# Swapping side chains on a nanobody against SdhE

The target is the FAD assembly factor SdhE from Rhodospirillales.

Target sequence: MTDPTLSPRRRRLLFRAHHRGTKEADLMIGGFVARHIAGFSDAELDELEAVLEHQDVDLTDWLTGRQPVPSAHATPMLDRLLAECGLPGAGKPQ

Starting nanobody, numbered sequentially along the chain: DVQLQASGGGSVQAGGSLRLSCVASQNLSDFFPVGWYRQVPGSQRERVALIFGDKTGYAGSVEGRFTISRDNAKNSIYLQMNNLKPEDSAVYYCRAADYGDYWGQGTQVTVSS

The predicted pose of the binder on its target:
Amino acid sequence: MTDPTLSPRRRRLLFRAHHRGTKEADLMIGGFVARHIAGFSDAELDELEAVLEHQDVDLTDWLTGRQPVPSAHATPMLDRLLAECGLPGAGKPQ
Amino acid sequence: DVQLQASGGGSVQAGGSLRLSCVASQNLSDFFPVGWYRQVPGSQRERVALIFGDKTGYAGSVEGRFTISRDNAKNSIYLQMNNLKPEDSAVYYCRAADYGDYWGQGTQVTVSS
Repeated sequence: MTDPTLSPRRRRLLFRAHHRGTKEADLMIGGFVARHIAGFSDAELDELEAVLEHQDVDLTDWLTGRQPVPSAHATPMLDRLLAECGLPGAGKPQ
Repeated sequence: DVQLQASGGGSVQAGGSLRLSCVASQNLSDFFPVGWYRQVPGSQRERVALIFGDKTGYAGSVEGRFTISRDNAKNSIYLQMNNLKPEDSAVYYCRAADYGDYWGQGTQVTVSS
């Protein structure tokens, strides 16, 4: 069993995910990142960084299915967040 | 850590109703999402009914027949299942996620023709 120390990059991304500025966003986004951050590849970390750049209003609209994800923003990492944390039907493009 | 205990499954004929309960070891108001999944052998678990803040969502196959609710005072979530069909037969799991990810042990629902 390996207990790796998180790299500086992973620690910074986890901090960003935990400090969105509302309790709902901190728990939702921070929870997802906390559960997976140690196992993300470098490519997944790049995609995570892009996901964290979205405003919380947009992420919440996508997670609840209020708005479809624009094709320009669809990435495997965003799809994974929506599938794990979103309401049924969230994460399907229109 | 959060413990979840699911109950209320059973056998029922098509058209019947069941009410599932999931009792948590603590209040669930700060968990996103909370709700119910189901699984048939050989398939992945699927989202059935979930609560995300003040919003709820249902799989299309159950919408209009199933209702999820939450009672924070009892640390509980419920799934009222009406007009049950044989394809609703599955093990139903409750889930609650915060920084951790917690699942109940499952409760079997069997709907016969």

All structures and outcomes here are computed predictions, untested in the lab.

## CDR2 and CDR3

For the binder carrying L50I+R95Y, predicted association is strongly disfavored relative to the starting design. Binder Leu50 originally rests against target Leu87 and Pro88, while binder Arg95 hydrogen-bonds to the backbone of target Glu84. The variant cannot be placed reliably, so either swap could be responsible.

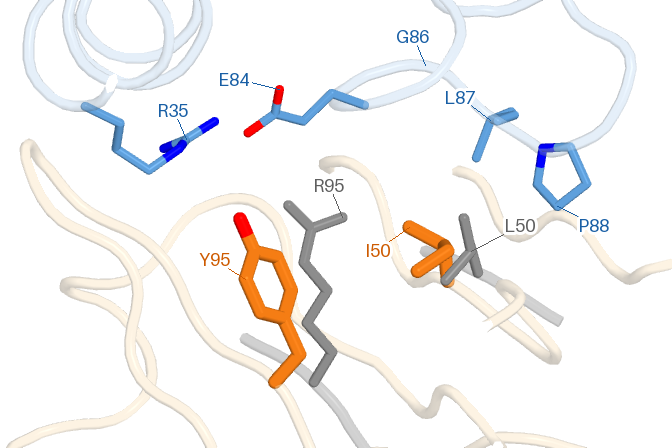
L50I+R95Y near target Glu84, Leu87 and Pro88, with old side chains gray, new ones orange and target residues blue. Dashes in these pictures mark polar contacts in a single prediction; the description keeps to bonds found in a majority of the models.

After Y58S+Y99S, the modelled interface is far less stable. Binder Tyr58 only grazes target Pro88, but Tyr99 covers target His18, Leu27, Gly30 and Gly31. Serine probably leaves that patch bare, though there is no dependable structure to confirm it.

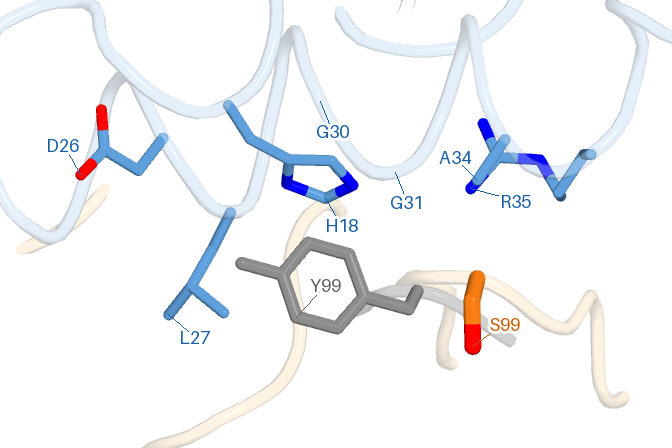
Y99S beside target His18, Leu27, Gly30 and Gly31.

The computed verdict on T56K is that it makes little difference. Both side chains merely brush target Leu87, and the neighboring binder Lys55 loses contact with target Thr64 at no evident cost. The starting design stays.

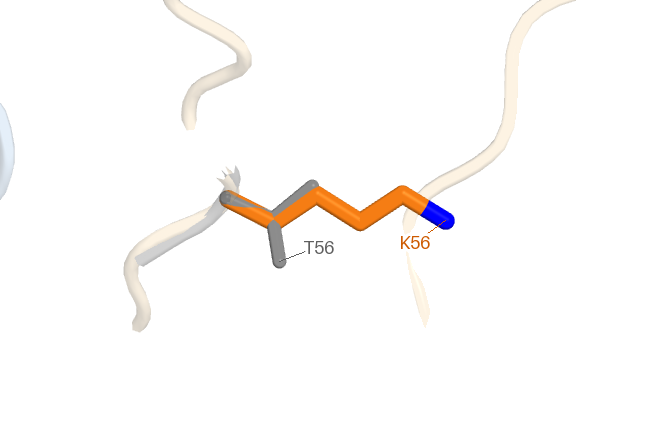
T56K, with no target residue near enough to draw.

The sequence containing L50G+Y99D is predicted to bind more tightly and becomes the running best. Gly50 gives up most of the packing against target Leu87 and Pro88. Asp99 trades tyrosine's broad coverage for contact with target Ala34 and a hydrogen bond to target His18, a natural partner for a carboxylate. Elsewhere, binder Phe52 reaches target Thr60, and binder Arg95 forms a salt bridge with target Glu84. The new polar contacts may outweigh the lost packing, but neither swap can take sole credit.

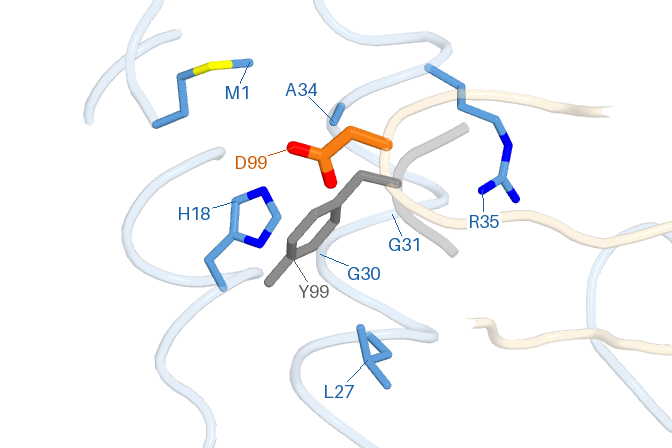
Y99D near target His18, Leu27 and Ala34.

T56F+G100L has a roughly neutral predicted effect on binding and is not kept. Despite their added bulk, Phe56 still only skims target Leu87, and Leu100 target Arg35. A hydrophobic side chain presumably offers little unless it gets buried.

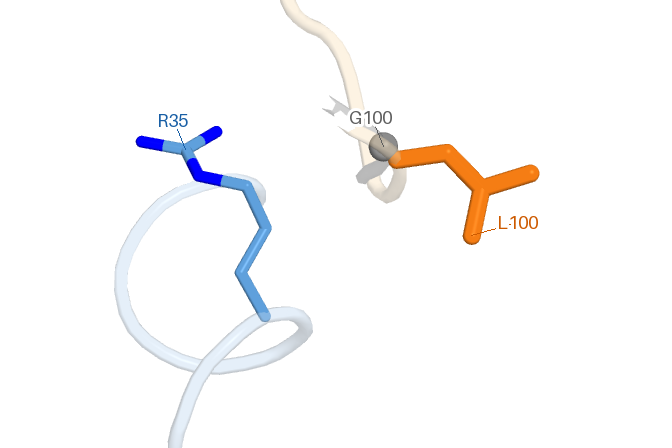
G100L beside target Arg35.

## CDR2 and the surface around target Thr64

With F52L, predicted association is on par with the running best, which keeps its phenylalanine. Binder Phe52 lies against target Met28, Thr60, Leu63, Thr64 and Leu87. Leucine retains all but Thr60, apparently enough for this largely nonpolar patch in the current design.

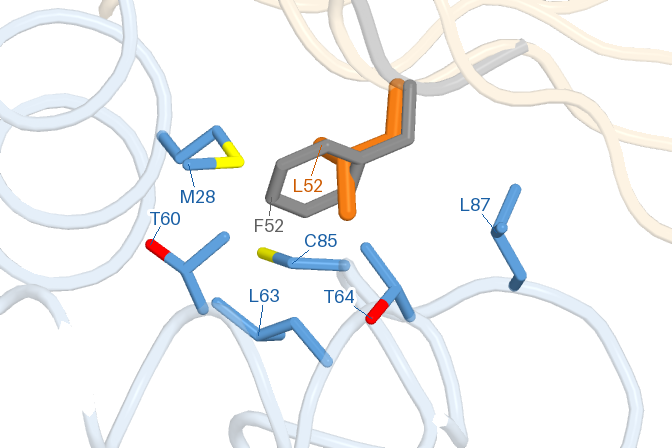
F52L among target Met28, Thr60, Leu63, Thr64 and Leu87.

The interface after G50L+K55Y is expected to be less stable. Leu50 regains its packing against target Leu87 and Pro88. Tyr55, replacing a lysine that hardly reaches the target, meets target Thr64 and hydrogen-bonds to target Arg66. However, the salt bridge from binder Arg95 to target Glu84 disappears, so the local gains may come at a cost elsewhere.

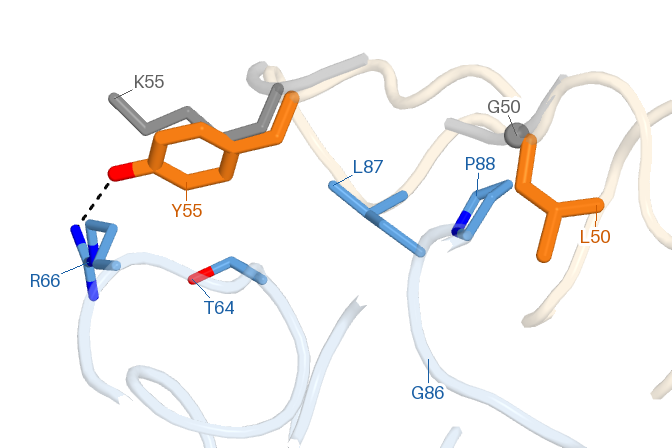
G50L+K55Y near target Thr64, Arg66, Leu87 and Pro88.

For F52Y+A97Q, the computed verdict is strongly detrimental. Tyr52 exchanges target Leu63 for Glu24, while Gln97 stays at the fringe, like the alanine before it. Binder Arg95 loses its salt bridge, and binder Asp101 comes away from target Arg35. A hydroxyl may sit poorly in the nonpolar patch, but the glutamine could also be at fault.

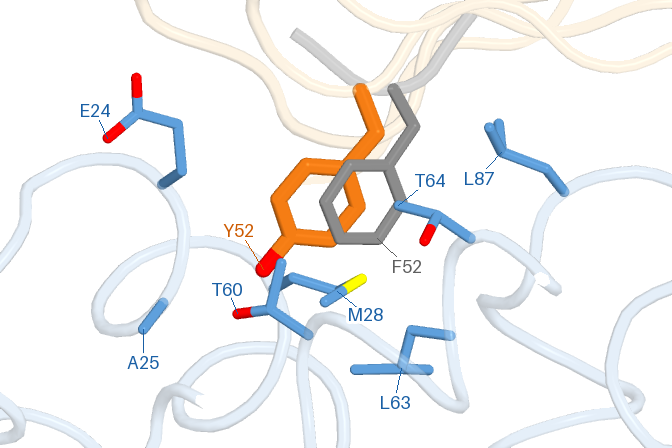
F52Y among target Glu24, Met28, Leu63 and Leu87.

## Where CDR1 meets CDR2

The sequence containing F32M+I51V is predicted to bind more tightly and takes over as the running best. Binder Phe32 leans on target Leu27 and Met28, whereas Met32 only grazes Leu27. Position 51 scarcely meets target Leu87 with either side chain. Binder Phe52 gains target Glu24 and Ala25 and leaves Leu63, while the salt bridges from binder Asp30 to target Lys23 and from binder Arg95 to target Glu84 are lost. The loops may settle better, but the contacts alone do not explain the gain.

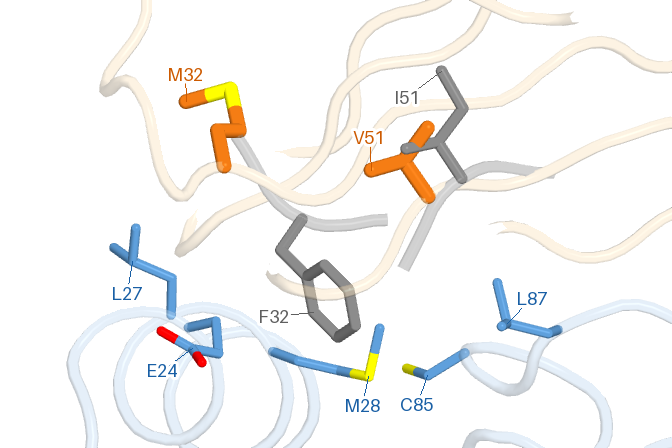
F32M+I51V near target Glu24, Leu27, Met28 and Leu87.

On this background, the predicted effect of F52L is unfavorable. Leucine reaches target Met28, Leu63, Thr64 and Leu87 as before, but the swap now forfeits Glu24 and Ala25 as well as Thr60. A once-neutral change seems to hurt because the ring is doing more.

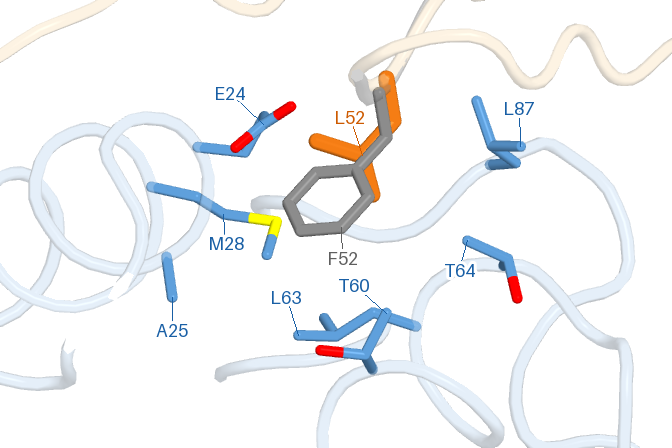
F52L near target Glu24, Ala25, Met28 and Thr60.

For the binder carrying F31I+F52G, modelled association is heavily disfavored. Binder Phe31 had been lying against target Lys23 and Glu24, and glycine leaves nothing to fill the site of binder Phe52. Lost aromatic packing is a likely cause, although no trustworthy complex emerges.

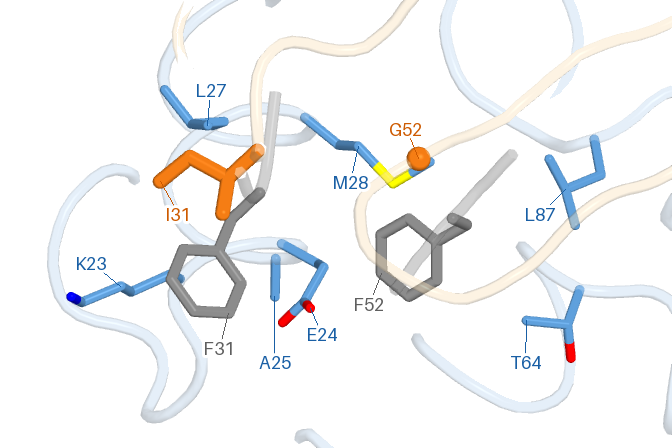
F31I+F52G near target Lys23, Glu24, Met28 and Leu87.

## The loops along target His18 to Arg35

After G53I+D99E, the predicted interface is much less stable. Ile53 presses on target Glu24, which glycine hardly reached, and Glu99 keeps the hydrogen bond to target His18 and the contact with Ala34. Binder Arg47 gains a hydrogen bond to the backbone of target Leu87, while binder Phe52 loses target Ala25. These modest changes do not account for so large a drop.

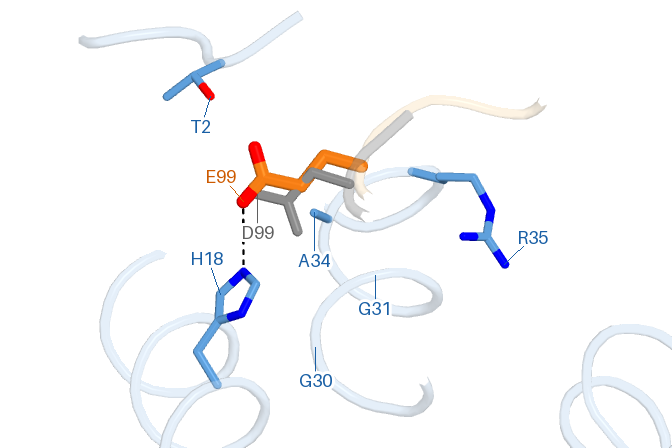
D99E beside target His18 and Ala34.

The computed verdict on P33V is severely detrimental. Binder Pro33 sits against target Met28, whereas valine meets target Cys85. Binder Met32 gains packing, but Phe31 leaves target Lys23 and Glu24, and Phe52 shifts from target Glu24 to Leu63. Proline restricts the backbone, so it plausibly holds CDR1 in a useful shape.

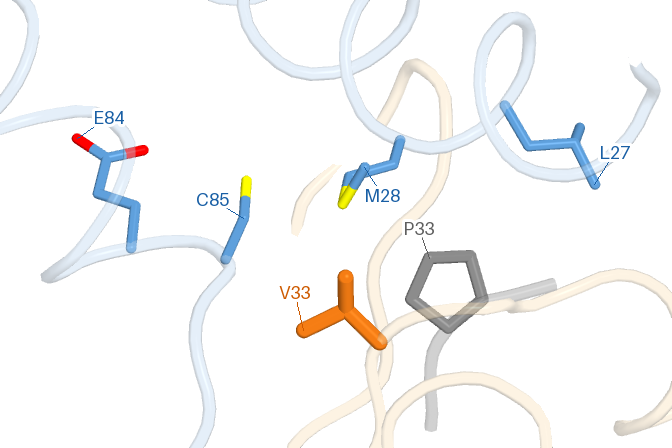
P33V near target Met28 and Cys85.

The sequence containing R95E+D98V is predicted to bind far more loosely, with no reliable placement. In the running best, Arg95 hydrogen-bonds to the backbone of target Glu84, and Asp98 uses its own backbone to bond with target Arg35. Glutamate cannot replace arginine as a donor and might repel Glu84, though the valine may contribute too.

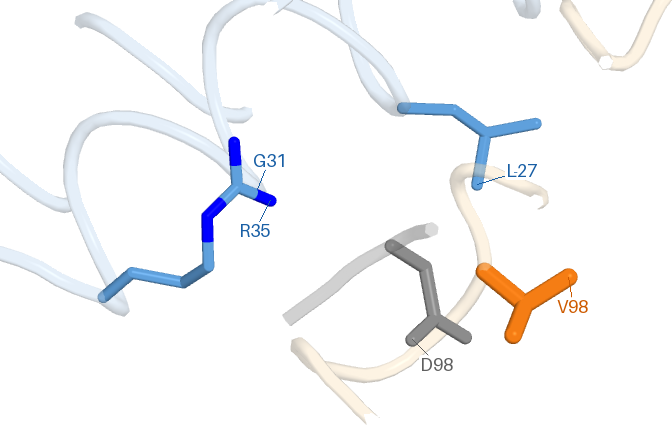
D98V near target Leu27, Gly31 and Arg35.

M32F+D101N has an unfavorable predicted effect on binding. Phe32 recovers its packing against target Leu27 and Met28, and Asn101 stays against target Arg35 while removing a negative charge near target Glu84. Binder Asp30 regains its salt bridge, and binder Tyr58 adds a backbone hydrogen bond with target Pro88. These gains may be outweighed as binder Phe31 leaves target Lys23 and Glu24, and binder Pro33 moves from target Met28 to Cys85.

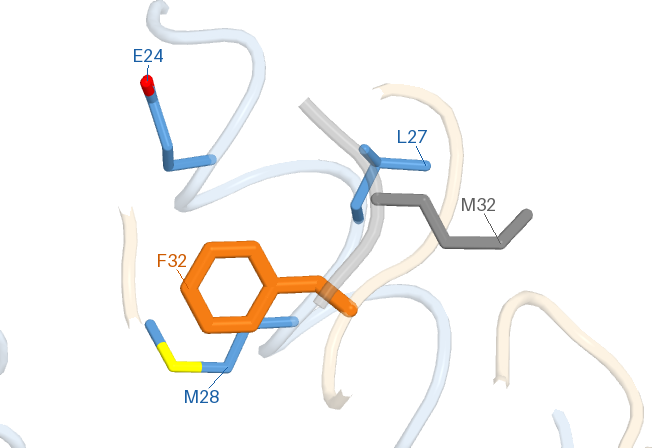
M32F beside target Glu24, Leu27 and Met28.

## Around target Met28 and Leu87

With P33L+G50E, predicted association is strongly disfavored, and the binder finds no convincing position. The variant removes the proline resting on target Met28 and puts a charge where Gly50 skirts the nonpolar target Leu87 and Pro88. Either could be costly.

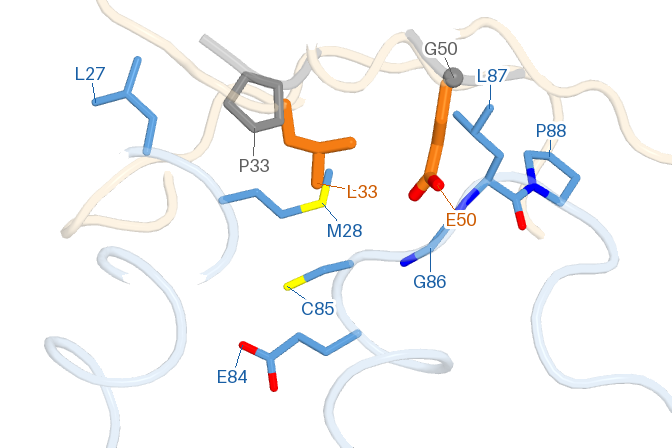
P33L+G50E laid onto the earlier design's pose, near target Met28, Cys85, Leu87 and Pro88.

The interface after V51N+G53E is modelled as far less stable. Asn51, like valine, scarcely reaches target Leu87. Glu53 brings a negative charge against target Glu24, and binder Phe52 loses target Ala25 and Thr60. Repulsion is plausible, but so is crowding, since the earlier variant with uncharged Ile53 also fares badly.

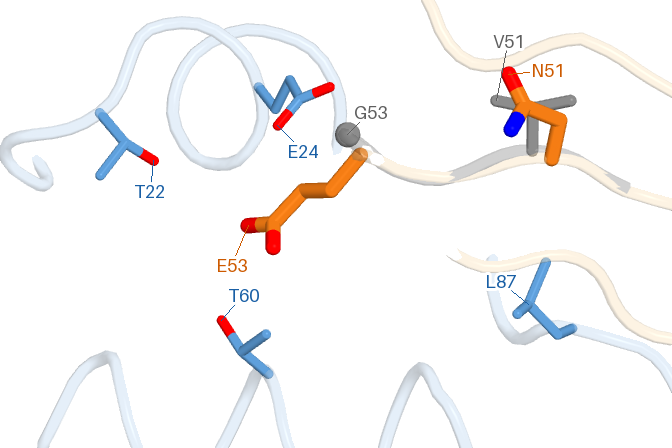
V51N+G53E near target Glu24, Thr60 and Leu87.

For F52L+D99Y, the computed verdict is strongly detrimental. Leu52 loses target Glu24, Ala25, Thr60 and Thr64. Tyr99 still hydrogen-bonds to target His18 and adds packing against target Leu27, Gly30 and Gly31. Since F52L alone costs less, tyrosine appears to add to the damage despite covering more surface.

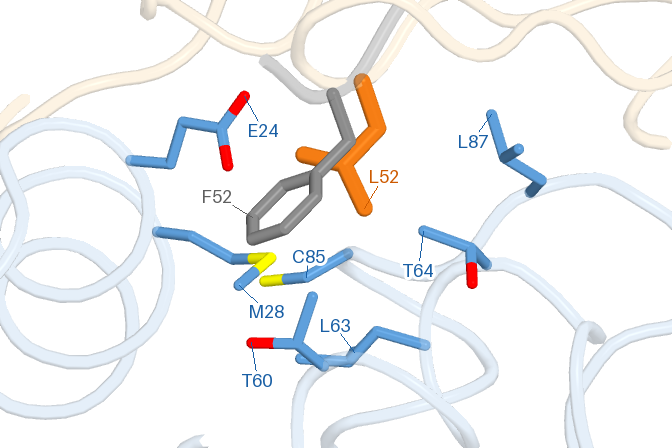
F52L among target Met28, Leu63, Thr64 and Leu87.

## CDR3 at target Arg35

The predicted effect of D98N is favorable for binding, and the swap is kept. Asn98 preserves the backbone hydrogen bond to target Arg35 with a similar shape and no charge. The contact changes lie elsewhere: binder Ser29 gains a backbone hydrogen bond to target Lys23, and binder Met32 settles against target Glu24 and Leu27. Meanwhile, binder Phe31 leaves target Lys23 and Glu24, and binder Phe52 leaves target Ala25. The benefit belongs to this swap, though its local contacts do not explain why.

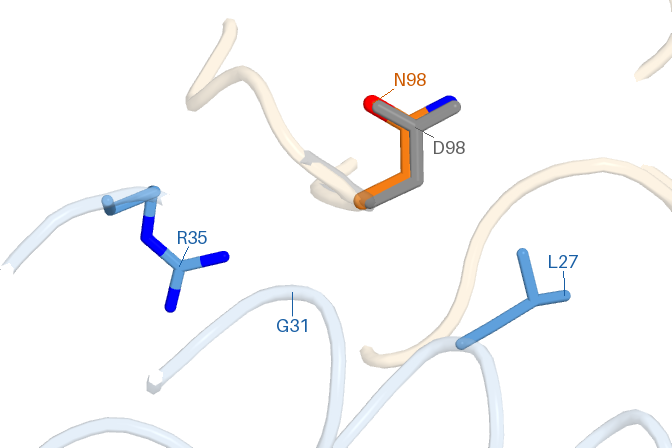
D98N near target Leu27, Gly31 and Arg35.

## The whole interface

The best design overall carries F32M+L50G+I51V+D98N+Y99D and is predicted to bind far better than the start, with a confidently modelled interface.

Final sequence: DVQLQASGGGSVQAGGSLRLSCVASQNLSDFMPVGWYRQVPGSQRERVAGVFGDKTGYAGSVEGRFTISRDNAKNSIYLQMNNLKPEDSAVYYCRAANDGDYWGQGTQVTVSS

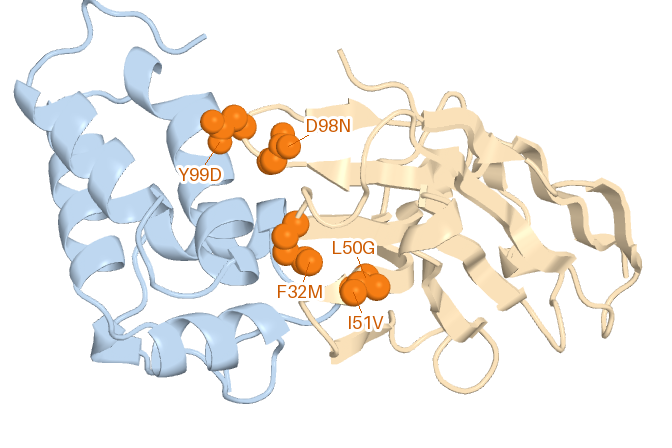
The final complex, with the target pale blue, the binder pale orange and side chains that differ from the start as orange spheres.

The predictions favor phenylalanine at binder position 52, spanning target Glu24, Met28, Thr60, Thr64 and Leu87, and proline at 33, against target Met28 and Cys85. They also prefer neutral asparagine to aspartate at 98. Single swaps support all three choices. Paired swaps point less firmly to flexible methionine at 32, glycine at 50 and 53, valine at 51, and a short hydrogen-bonding aspartate at 99 facing target His18.

Retained polar residues complete the modelled interface. Binder Arg47 hydrogen-bonds to the backbone of target Leu82, Ala83, Gly86 and Leu87, and binder Arg95 to that of target Glu84. Binder Ser29 and Asp30 hold target Lys23, while binder Asp101 rests against target Arg35.

The predictions argue against replacing binder Pro33 or shrinking Phe52 and, more tentatively, against acidic side chains at binder positions 50, 53 and 95. Extra bulk at 56 and 100 brings no evident gain, and a larger side chain with more contacts does not reliably improve predicted binding.